# Reading an antibody interface with a glyoxalase-like protein

The target, a glyoxalase-like domain-containing protein from Actinomycetes: MGCLVSHTTVDCRNAYDLSEWWKSLLGYRDIEGDPNQPGHEECMIQDPATGHRILFIEVPEEKQTKNRLHFDLRPRESSRDEEVQRLIDTGATVVADLRGTDGRGTGWVVFADPEDNEFCVLRSEAELDAARTREAEASAPAEAPSV

The starting binder, an antibody Fv: VH: QVQLTESGPGLVAPSQSLSITCTVSGFSLTGFHVHWVRQPPGKGLEWLVVILGYGMTAYNSALKSRLSISKDNSKSQVFLKMNSLQTDDTAMYYCARGLVMDYWGQGTTLTVSS VL: DIELTQSPATLSVTPGDSVSLSCRASQSISKYLHWYQQKSHESPRLLIKYASELESGIPSRFSGSGSGTDFTLSINSVETEDFGMYFCQQNATYPRTFGGGTKLEIK

Co-folded model of the target and the binder:
């Protein structure tokens, strides 16, 4: 007994524009044979590596309060700080900069997407591995996202 | 070139079931909602049901025990079924596209009569 | 369910008159109210979406206003092709609902 997660659904005002923004950020693709197009009220994107799908579906109501669920993202190829700068340059809004200042490179940044959905950008897996290697005597710091 | 076309049986006896089809062209059924709306002769519009692009549905509260909606995306067809027909189910049945219903079919008449 | 009440039920006018049609919701629906025209033996036609946005291809003599519970469709200088039924429809919540309609007829 129980359920499986079919996909993640994001209610939005403009499914095509928002799904394209997230598609570019995540490196996801359209569903094969079902391309998303401007004006579509529902747009699905999929991670080609894992099969994870995100459905963007247009709803009449606007966002009223902060999200109770959010994505925690790690850069695939870049450092956290490089990805943070890239997101600023592509129009994501910084909601809170929670990066540590002690030279250890800890912490994360909270962003809002173009429709004000909050998400976090964490250190990459490579950055975590490097930090764990430098601190072999101590437990590697656990990164705990917070929004 | 968005087009929706309803087809159905025309005449059905009471207590039987309705099965009507909306055939669409010019858009993908995964990209848009499709609604069914009916209009009894000389009366107003009554929203019945919607199917969303990826299969979620919502129903008219009073009719939901008698309605079902499904679709075949590859055939560009949306299907409405209604059970236990009564004479007051006599109406024009329309399918319509979108979160805001911007394109409508021409409708198909259902008459429920002995 | 959200009930939409349209008034008047019938509005008799001469071409060239300006008119307003009312739609009142039983609870706030913000701006999620849409207006349709239906001529005899035709399917409904979308005129106004989201209370005030004119649909592409609709003449500028049509306009919509309102928010919350009270909405108005205005026709500035009615033309002979404008006679017919007018319905409001909400998509703030499920189930979707229509108003009972206002008939615009020639005086």
């Amino acid at each position: 007994m129980g359920c499986l997660v079919s996909h993640t659904t994001v209610d939005c005002r403009n499914a095509y524009d928002l799904s394209e923004w997230w598609k570019s950020l995540l490196g996801y693709r359209d569903i094969e044979g079902d391309p998303n197009q401007p004006g579509h009220e529902e747009c699905m994107i999929q991670d080609p590596a894992t099969g994870h799908r995100i459905l963007f579906i247009e709803v009449p109501e606007e966002k009223q309060t902060k999200n109770r669920l959010h994505f925690d993202l790690r850069p695939r190829e870049s450092s956290r700080d490089e990805e943070v700068q890239r997101l600023i340059d592509t129009g994501a809004t910084v909601v809170a900069d929670l990066r540590g200042t002690d030279g250890r490179g800890t912490g994360w940044v909270v962003f809002a997407d173009p429709e004000d959905n909050e998400f976090c950008v964490l250190r990459s897996e490579a950055e975590l591995d490097a930090a764990r290697t430098r601190e072999a005597e101590a437990s590697a710091p656990a990164e705990a996202p917070s929004v | 070139q968005v087009q929706l076309t309803e087809s159905g049986p025309g005449l059905v006896a009471p207590s039987q079931s309705l099965s009507i089809t909306c055939t669409v062209s010019g858009f993908s059924l995964t990209g848009f909602h499709v609604h069914w709306v009916r209009q009894p002769p000389g009366k107003g519009l009554e929203w019945l049901v919607v199917i969303l692009g990826y299969g979620m549905t919502a129903y008219n509260s009073a009719l939901k025990s008698r309605l079902s909606i499904s679709k075949d995306n590859s055939k560009s067809q949306v299907f409405l079924k209604m059970n236990s027909l009564q004479t007051d189910d006599t109406a024009m049945y329309y399918c319509a596209r979108g979160l805001v219903m911007d394109y409508w079919g021409q409708g198909t008449t259902l008459t429920v009569s002995s | 369910d959200i009930e939409l009440t349209q008034s008047p039920a019938t509005l008799s006018v001469t071409p060239g008159d300006s008119v307003s049609l009312s739609c009142r919701a039983s609870q706030s629906i913000s701006k999620y109210l849409h207006w349709y025209q239906q001529k005899s033996h035709e399917s409904p036609r979308l005129l106004i979406k989201y209370a005030s946005e004119l649909e592409s291809g609709i003449p500028s003599r049509f306009s919509g206003s309102g928010s919350g519970t009270d909405f108005t469709l205005s026709i500035n200088s009615v033309e002979t092709e404008d006679f017919g039924m007018y319905f409001c429809q909400q998509n703030a919540t499920y189930p979707r609902t229509f108003g009972g309609g206002t008939k615009l007829e020639i005086k």

Residues are numbered sequentially along each chain shown, not by an antibody convention. The site on the target is largely acidic. It includes loop residue D34, a stretch from G39 to E42, nonpolar strand residues M44, L55 and I57, and a stretch from E58 to E62, with basic R13 near the light chain.

In the starting design, heavy-chain CDR-H1 lies along target G39 to E42, CDR-H2 reaches the nonpolar strand residues, and CDR-H3 and light-chain CDR-L1 meet around target P60.

Every structure and outcome here reflects a computational model's picture of the interface, and none is a laboratory measurement. Each mutant is built on and compared with the baseline, the best design so far.

## The light-chain edge and the loop around target H40

Is a colleague right to suspect that the light-chain K31S mutant binds more poorly than the baseline?

Result: Yes, predicted binding is weaker, and the starting design stays. Light-chain K31, in CDR-L1, sits close to target R13, so removing its positive charge might seem to relieve a repulsion. With serine, however, the model cannot place the binder reliably. The lysine may contribute something that outweighs the like charge, but its starting contacts do not show what.

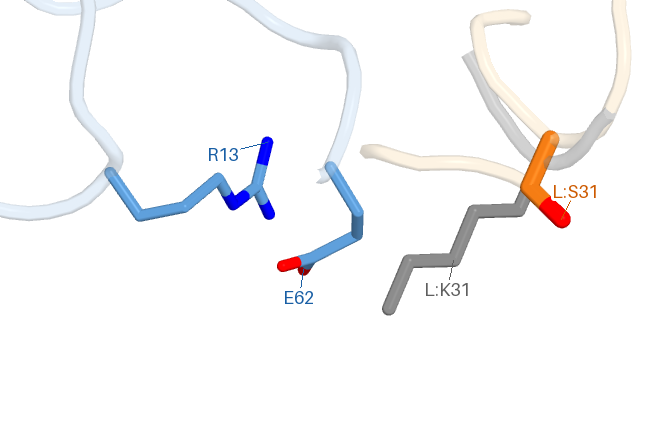
Light-chain K31S is shown near target R13 and E62, with the old side chain gray, the new one orange and target residues blue. In every panel, a dashed line is a polar contact in that particular model; some don't hold up in repeat predictions, and the text doesn't count them.

What is the predicted effect of heavy-chain F32N on binding?

Result: Decline, and a steep one. In CDR-H1, heavy-chain F32 rests against target G39, H40 and E41. Asparagine is smaller and polar, and the mutant has no dependable modelled arrangement. The ring probably supplies a broad surface for this loop to lie on, and it is retained.

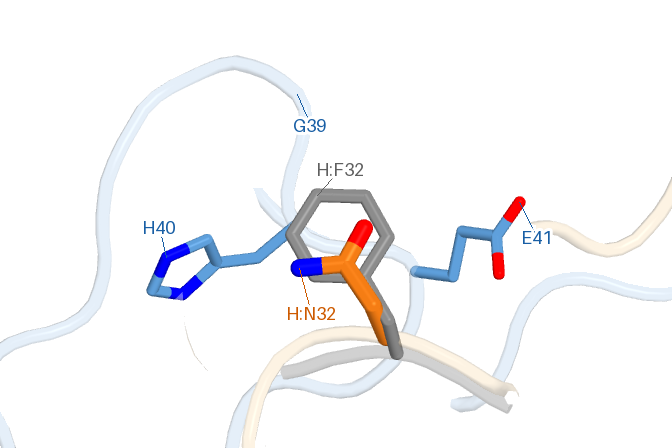
Heavy-chain F32N is shown beside target G39, H40 and E41.

## Around target E42 and P60

Does heavy-chain L52H cost us anything in binding?

Result: No, predicted binding holds about level. In CDR-H2, the leucine makes a nonpolar contact with target I57, whereas histidine forms a hydrogen bond to target E42. One interaction seems to be traded for another of similar worth. The baseline does not change.

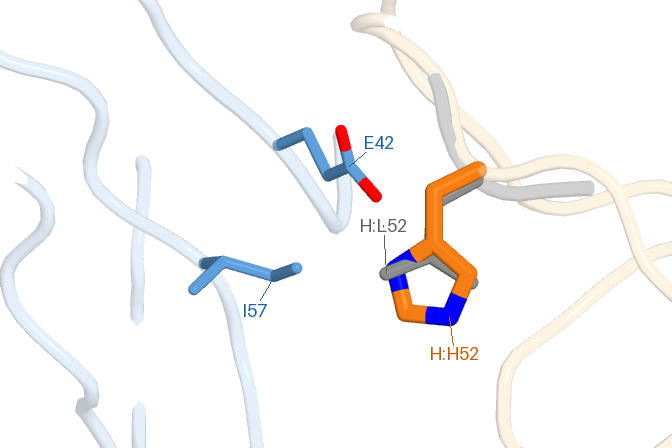
Heavy-chain L52H is shown with target E42 and I57.

Is heavy-chain V100L likely to reinforce the interaction?

Result: Yes, it is predicted to, and this mutant becomes the baseline. Valine and leucine alike only graze target E41 from this CDR-H3 position, so direct contact does not explain the gain. Elsewhere, light-chain K31 acquires a salt bridge with target E62. The larger side chain may adjust how the binder's loops sit, though that is an inference.

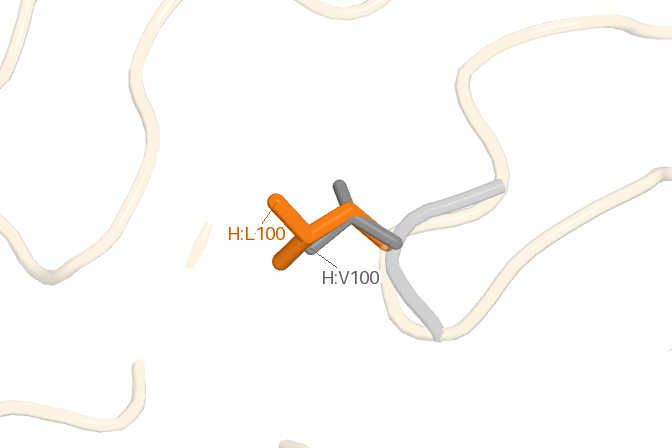
Heavy-chain V100L is shown with no target residue close enough to be drawn.

Does the light-chain N91Q mutant still hold onto the target as well as the baseline?

Result: No, its predicted hold is far weaker, so the mutation is dropped. Light-chain N91, in CDR-L3, sits against target P60, which glutamine hardly reaches despite being longer. Heavy-chain L99 also loses contact with target E58, and the salt bridge from light-chain K31 to target E62 disappears. Both side chains end in an amide, which points to a problem of fit.

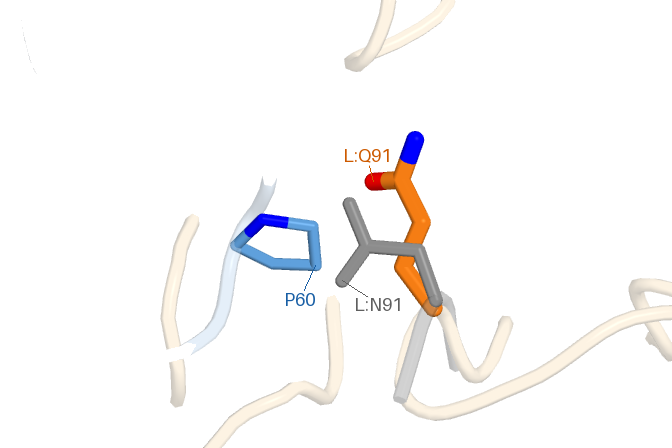
Light-chain N91Q is shown next to target P60.

Does heavy-chain L52Y improve recognition of the target?

Result: Yes, modelled recognition improves, and the mutation joins heavy-chain V100L in the baseline. Just before this change, the leucine only brushes target E42. Tyrosine lies against both target E42 and I57, so its large ring plausibly fills the space better than leucine or histidine.

The gain comes despite losses nearby. Heavy-chain H33 gives up its hydrogen bond and packing with target E42, and heavy-chain Y54 loses its backbone hydrogen bond to the same residue.

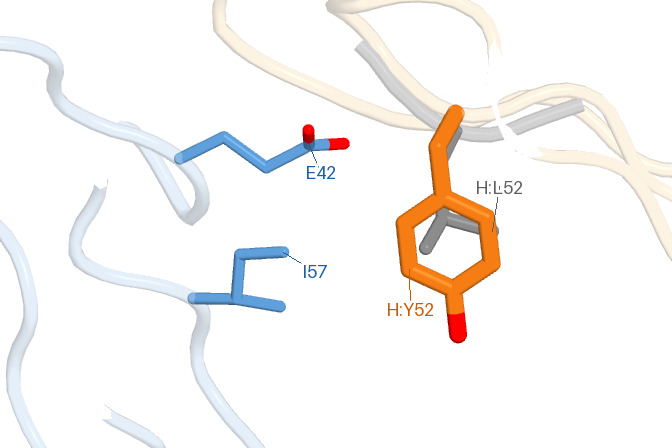
Heavy-chain L52Y is shown with target E42 and I57.

A colleague expects heavy-chain F32S to weaken binding; would you agree?

Result: The prediction agrees, and by a wide margin. Serine makes a hydrogen bond to target E41 but gives up the phenylalanine's packing across target G39 to E41. Heavy-chain H33 and Y54 recover their hydrogen bonds to target E42, yet this does not compensate. Small polar residues appear unable to replace the ring's surface, and phenylalanine stays.

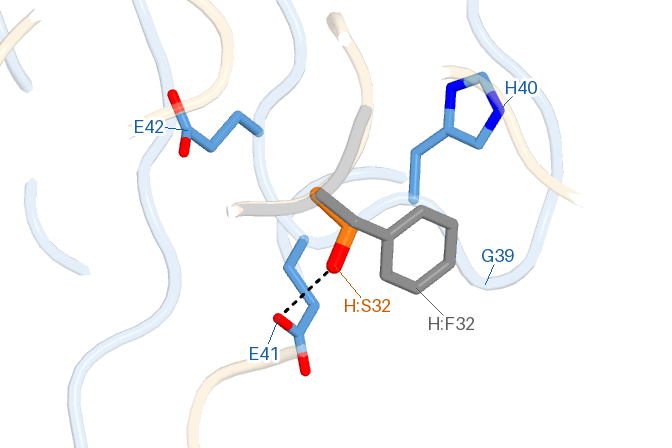
Heavy-chain F32S is shown beside target G39, H40, E41 and E42.

What verdict describes the predicted effect of light-chain N91Q now that the baseline carries heavy-chain Y52?

Result: Decline. This time glutamine keeps the contact that asparagine makes with target P60, and heavy-chain H33 and Y54 regain their interactions with target E42. These contacts do not account for the loss. Asparagine is preferred in both backgrounds and is kept.

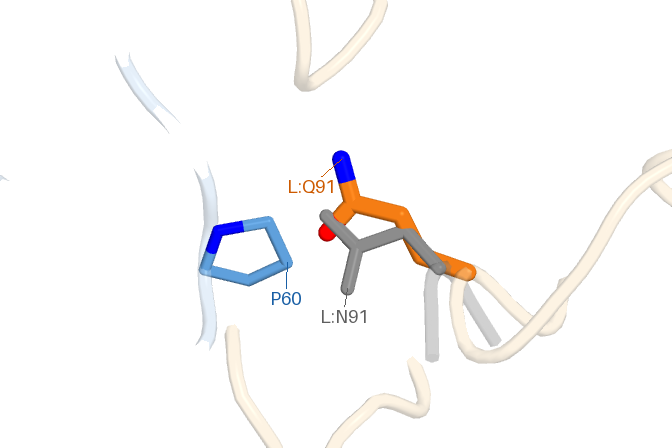
Light-chain N91Q is shown with target P60.

Does heavy-chain H33R carry any cost in binding?

Result: No, it gains predicted binding and is carried forward with heavy-chain V100L and L52Y. By now the CDR-H1 histidine makes only glancing contact with target E41 and E42. Arginine forms salt bridges with both and a hydrogen bond to the backbone of target E58. The backbone hydrogen bond from heavy-chain Y54 to target E42 also returns.

Histidine is mostly uncharged at neutral pH, while arginine is longer and reliably positive. That likely makes it the better partner for these neighboring glutamates.

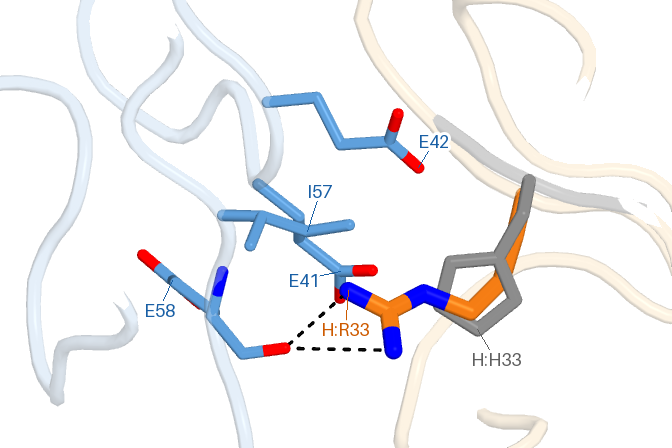
Heavy-chain H33R is shown among target E41, E42, I57 and E58.

Is the interaction likely to be strengthened by light-chain N91G?

Result: No, it is predicted to be undermined, and the baseline stands. Glycine has no side chain to take over the asparagine's packing and scarcely meets target P60. Heavy-chain R33 also loses its salt bridge with target E42. Since both a longer and a shorter residue fare worse, asparagine seems well sized for this spot.

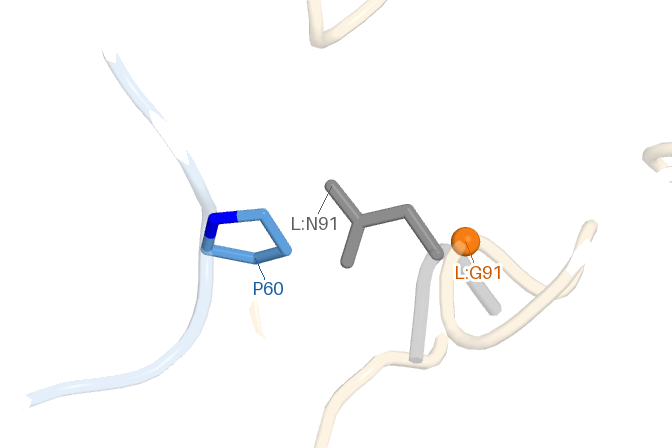
Light-chain N91G is shown next to target P60.

## Where CDR-H3 and CDR-H2 meet the strands

Does the heavy-chain L99H mutant grip the target as well as the baseline does?

Result: No, its modelled grip is much poorer, and leucine stays. In CDR-H3, heavy-chain L99 nestles against target E58, V59 and P60 while its backbone forms a hydrogen bond to target E41. Histidine keeps that bond and adds a side-chain bond to the same glutamate, but the packing is gone.

Heavy-chain R33 gains contacts with target E41, while heavy-chain Y54 loses its backbone bond to target E42. The added contacts apparently cannot make up for the leucine's nonpolar fit.

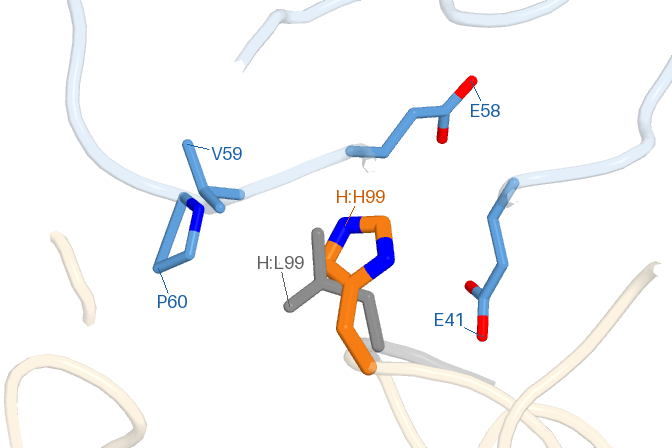
Heavy-chain L99H is shown with target E41, E58, V59 and P60.

Does heavy-chain Y54G confer better recognition of the target?

Result: No, predicted recognition worsens, and the mutation is set aside. This CDR-H2 tyrosine covers target E42, M44 and L55, and forms hydrogen bonds to target D34 through its side chain and to target E42 through its backbone. Glycine leaves only a faint touch on target E42. Tyrosine probably suits this mixed surface because it pairs a nonpolar ring with a polar tip.

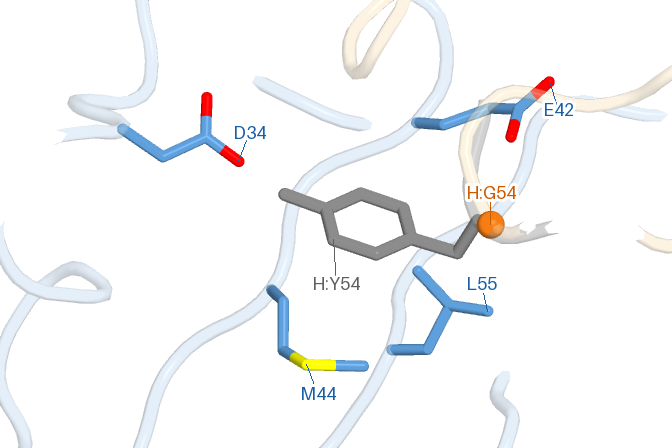
Heavy-chain Y54G is shown with target D34, E42, M44 and L55.

Is it true, as a colleague thinks, that the heavy-chain L99Y mutant binds less well than the baseline?

Result: Yes, computed binding is weaker, so the baseline is unchanged. Tyrosine preserves the backbone bond to target E41 and the contact with target P60, but not the leucine's packing against target E58 and V59. Heavy-chain R33 loses its links to target E42 and E58, and heavy-chain Y52 parts from target I57. As with histidine, a flat ring may be a poor shape for a space that suits a branched side chain.

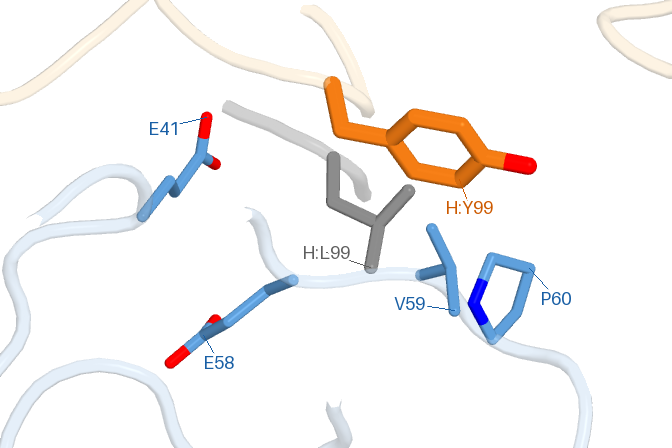
Heavy-chain L99Y is shown with target E41, E58, V59 and P60.

How would you sum up the predicted effect of heavy-chain G53R?

Result: Decline. The CDR-H2 glycine offers only a backbone hydrogen bond to target E42. Arginine keeps it, lies against that glutamate, bonds to its backbone and forms a salt bridge with target D34. However, neighboring heavy-chain Y54 loses its hydrogen bonds to target D34 and E42. Arginine may be competing for partners that the tyrosine already serves well, and glycine is kept.

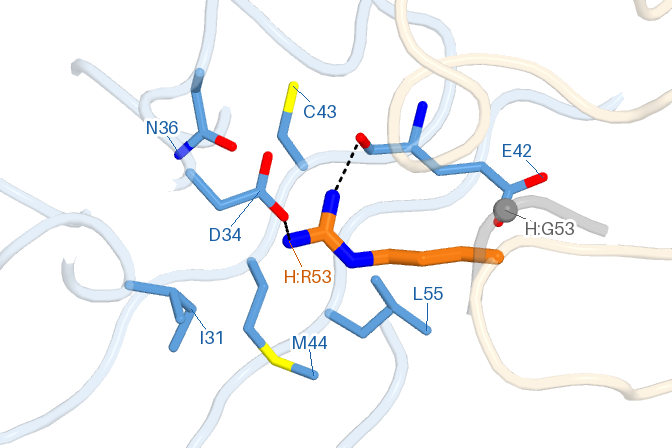
Heavy-chain G53R is shown among target residues including D34, E42, M44 and L55.

## The interface as a whole

The best design carries heavy-chain H33R, L52Y and V100L. It is predicted to bind far better than the starting design, and its interface is modelled with confidence.

Its sequence: VH: QVQLTESGPGLVAPSQSLSITCTVSGFSLTGFRVHWVRQPPGKGLEWLVVIYGYGMTAYNSALKSRLSISKDNSKSQVFLKMNSLQTDDTAMYYCARGLLMDYWGQGTTLTVSS VL: DIELTQSPATLSVTPGDSVSLSCRASQSISKYLHWYQQKSHESPRLLIKYASELESGIPSRFSGSGSGTDFTLSINSVETEDFGMYFCQQNATYPRTFGGGTKLEIK

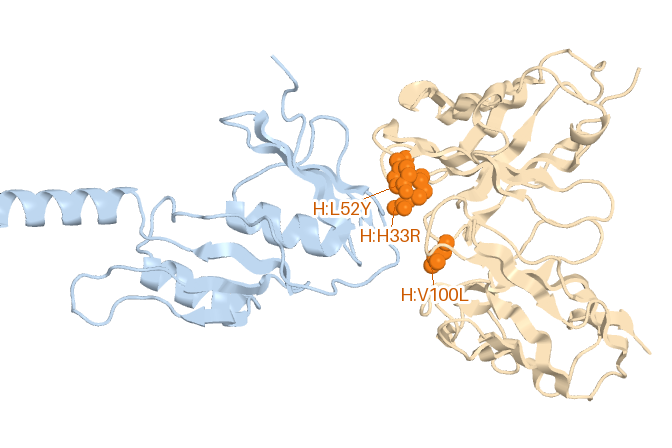
The whole final complex is shown with the target pale blue, the binder pale orange and the side chains that differ from the start as orange spheres.

The predictions favor a binder organized around target E41 and E42. A long, positive side chain at heavy-chain 33 reaches both, while the backbones of heavy-chain G31, G53, Y54 and L99 supply hydrogen bonds to this pair.

Around that charged center, they favor well-fitted packing. Phenylalanine at heavy-chain 32 lies on target G39 to E41, tyrosines at heavy-chain 52 and 54 cover the nonpolar strand residues, and leucine at heavy-chain 99 fits against target E58 to P60. Leucine is also preferred to valine at heavy-chain 100, apparently for an indirect reason. Light-chain Y32, Y50 and N91 gather around target P60, and light-chain K31 pairs with target E62 despite lying near target R13.

The predictions disfavor small polar residues at heavy-chain 32, histidine or tyrosine at heavy-chain 99, arginine at heavy-chain 53 and glycine at heavy-chain 54. They also disfavor serine at light-chain 31 and glutamine or glycine at light-chain 91. On this target, a new hydrogen bond or salt bridge is not expected to help when it costs established packing or takes a neighbor's partners.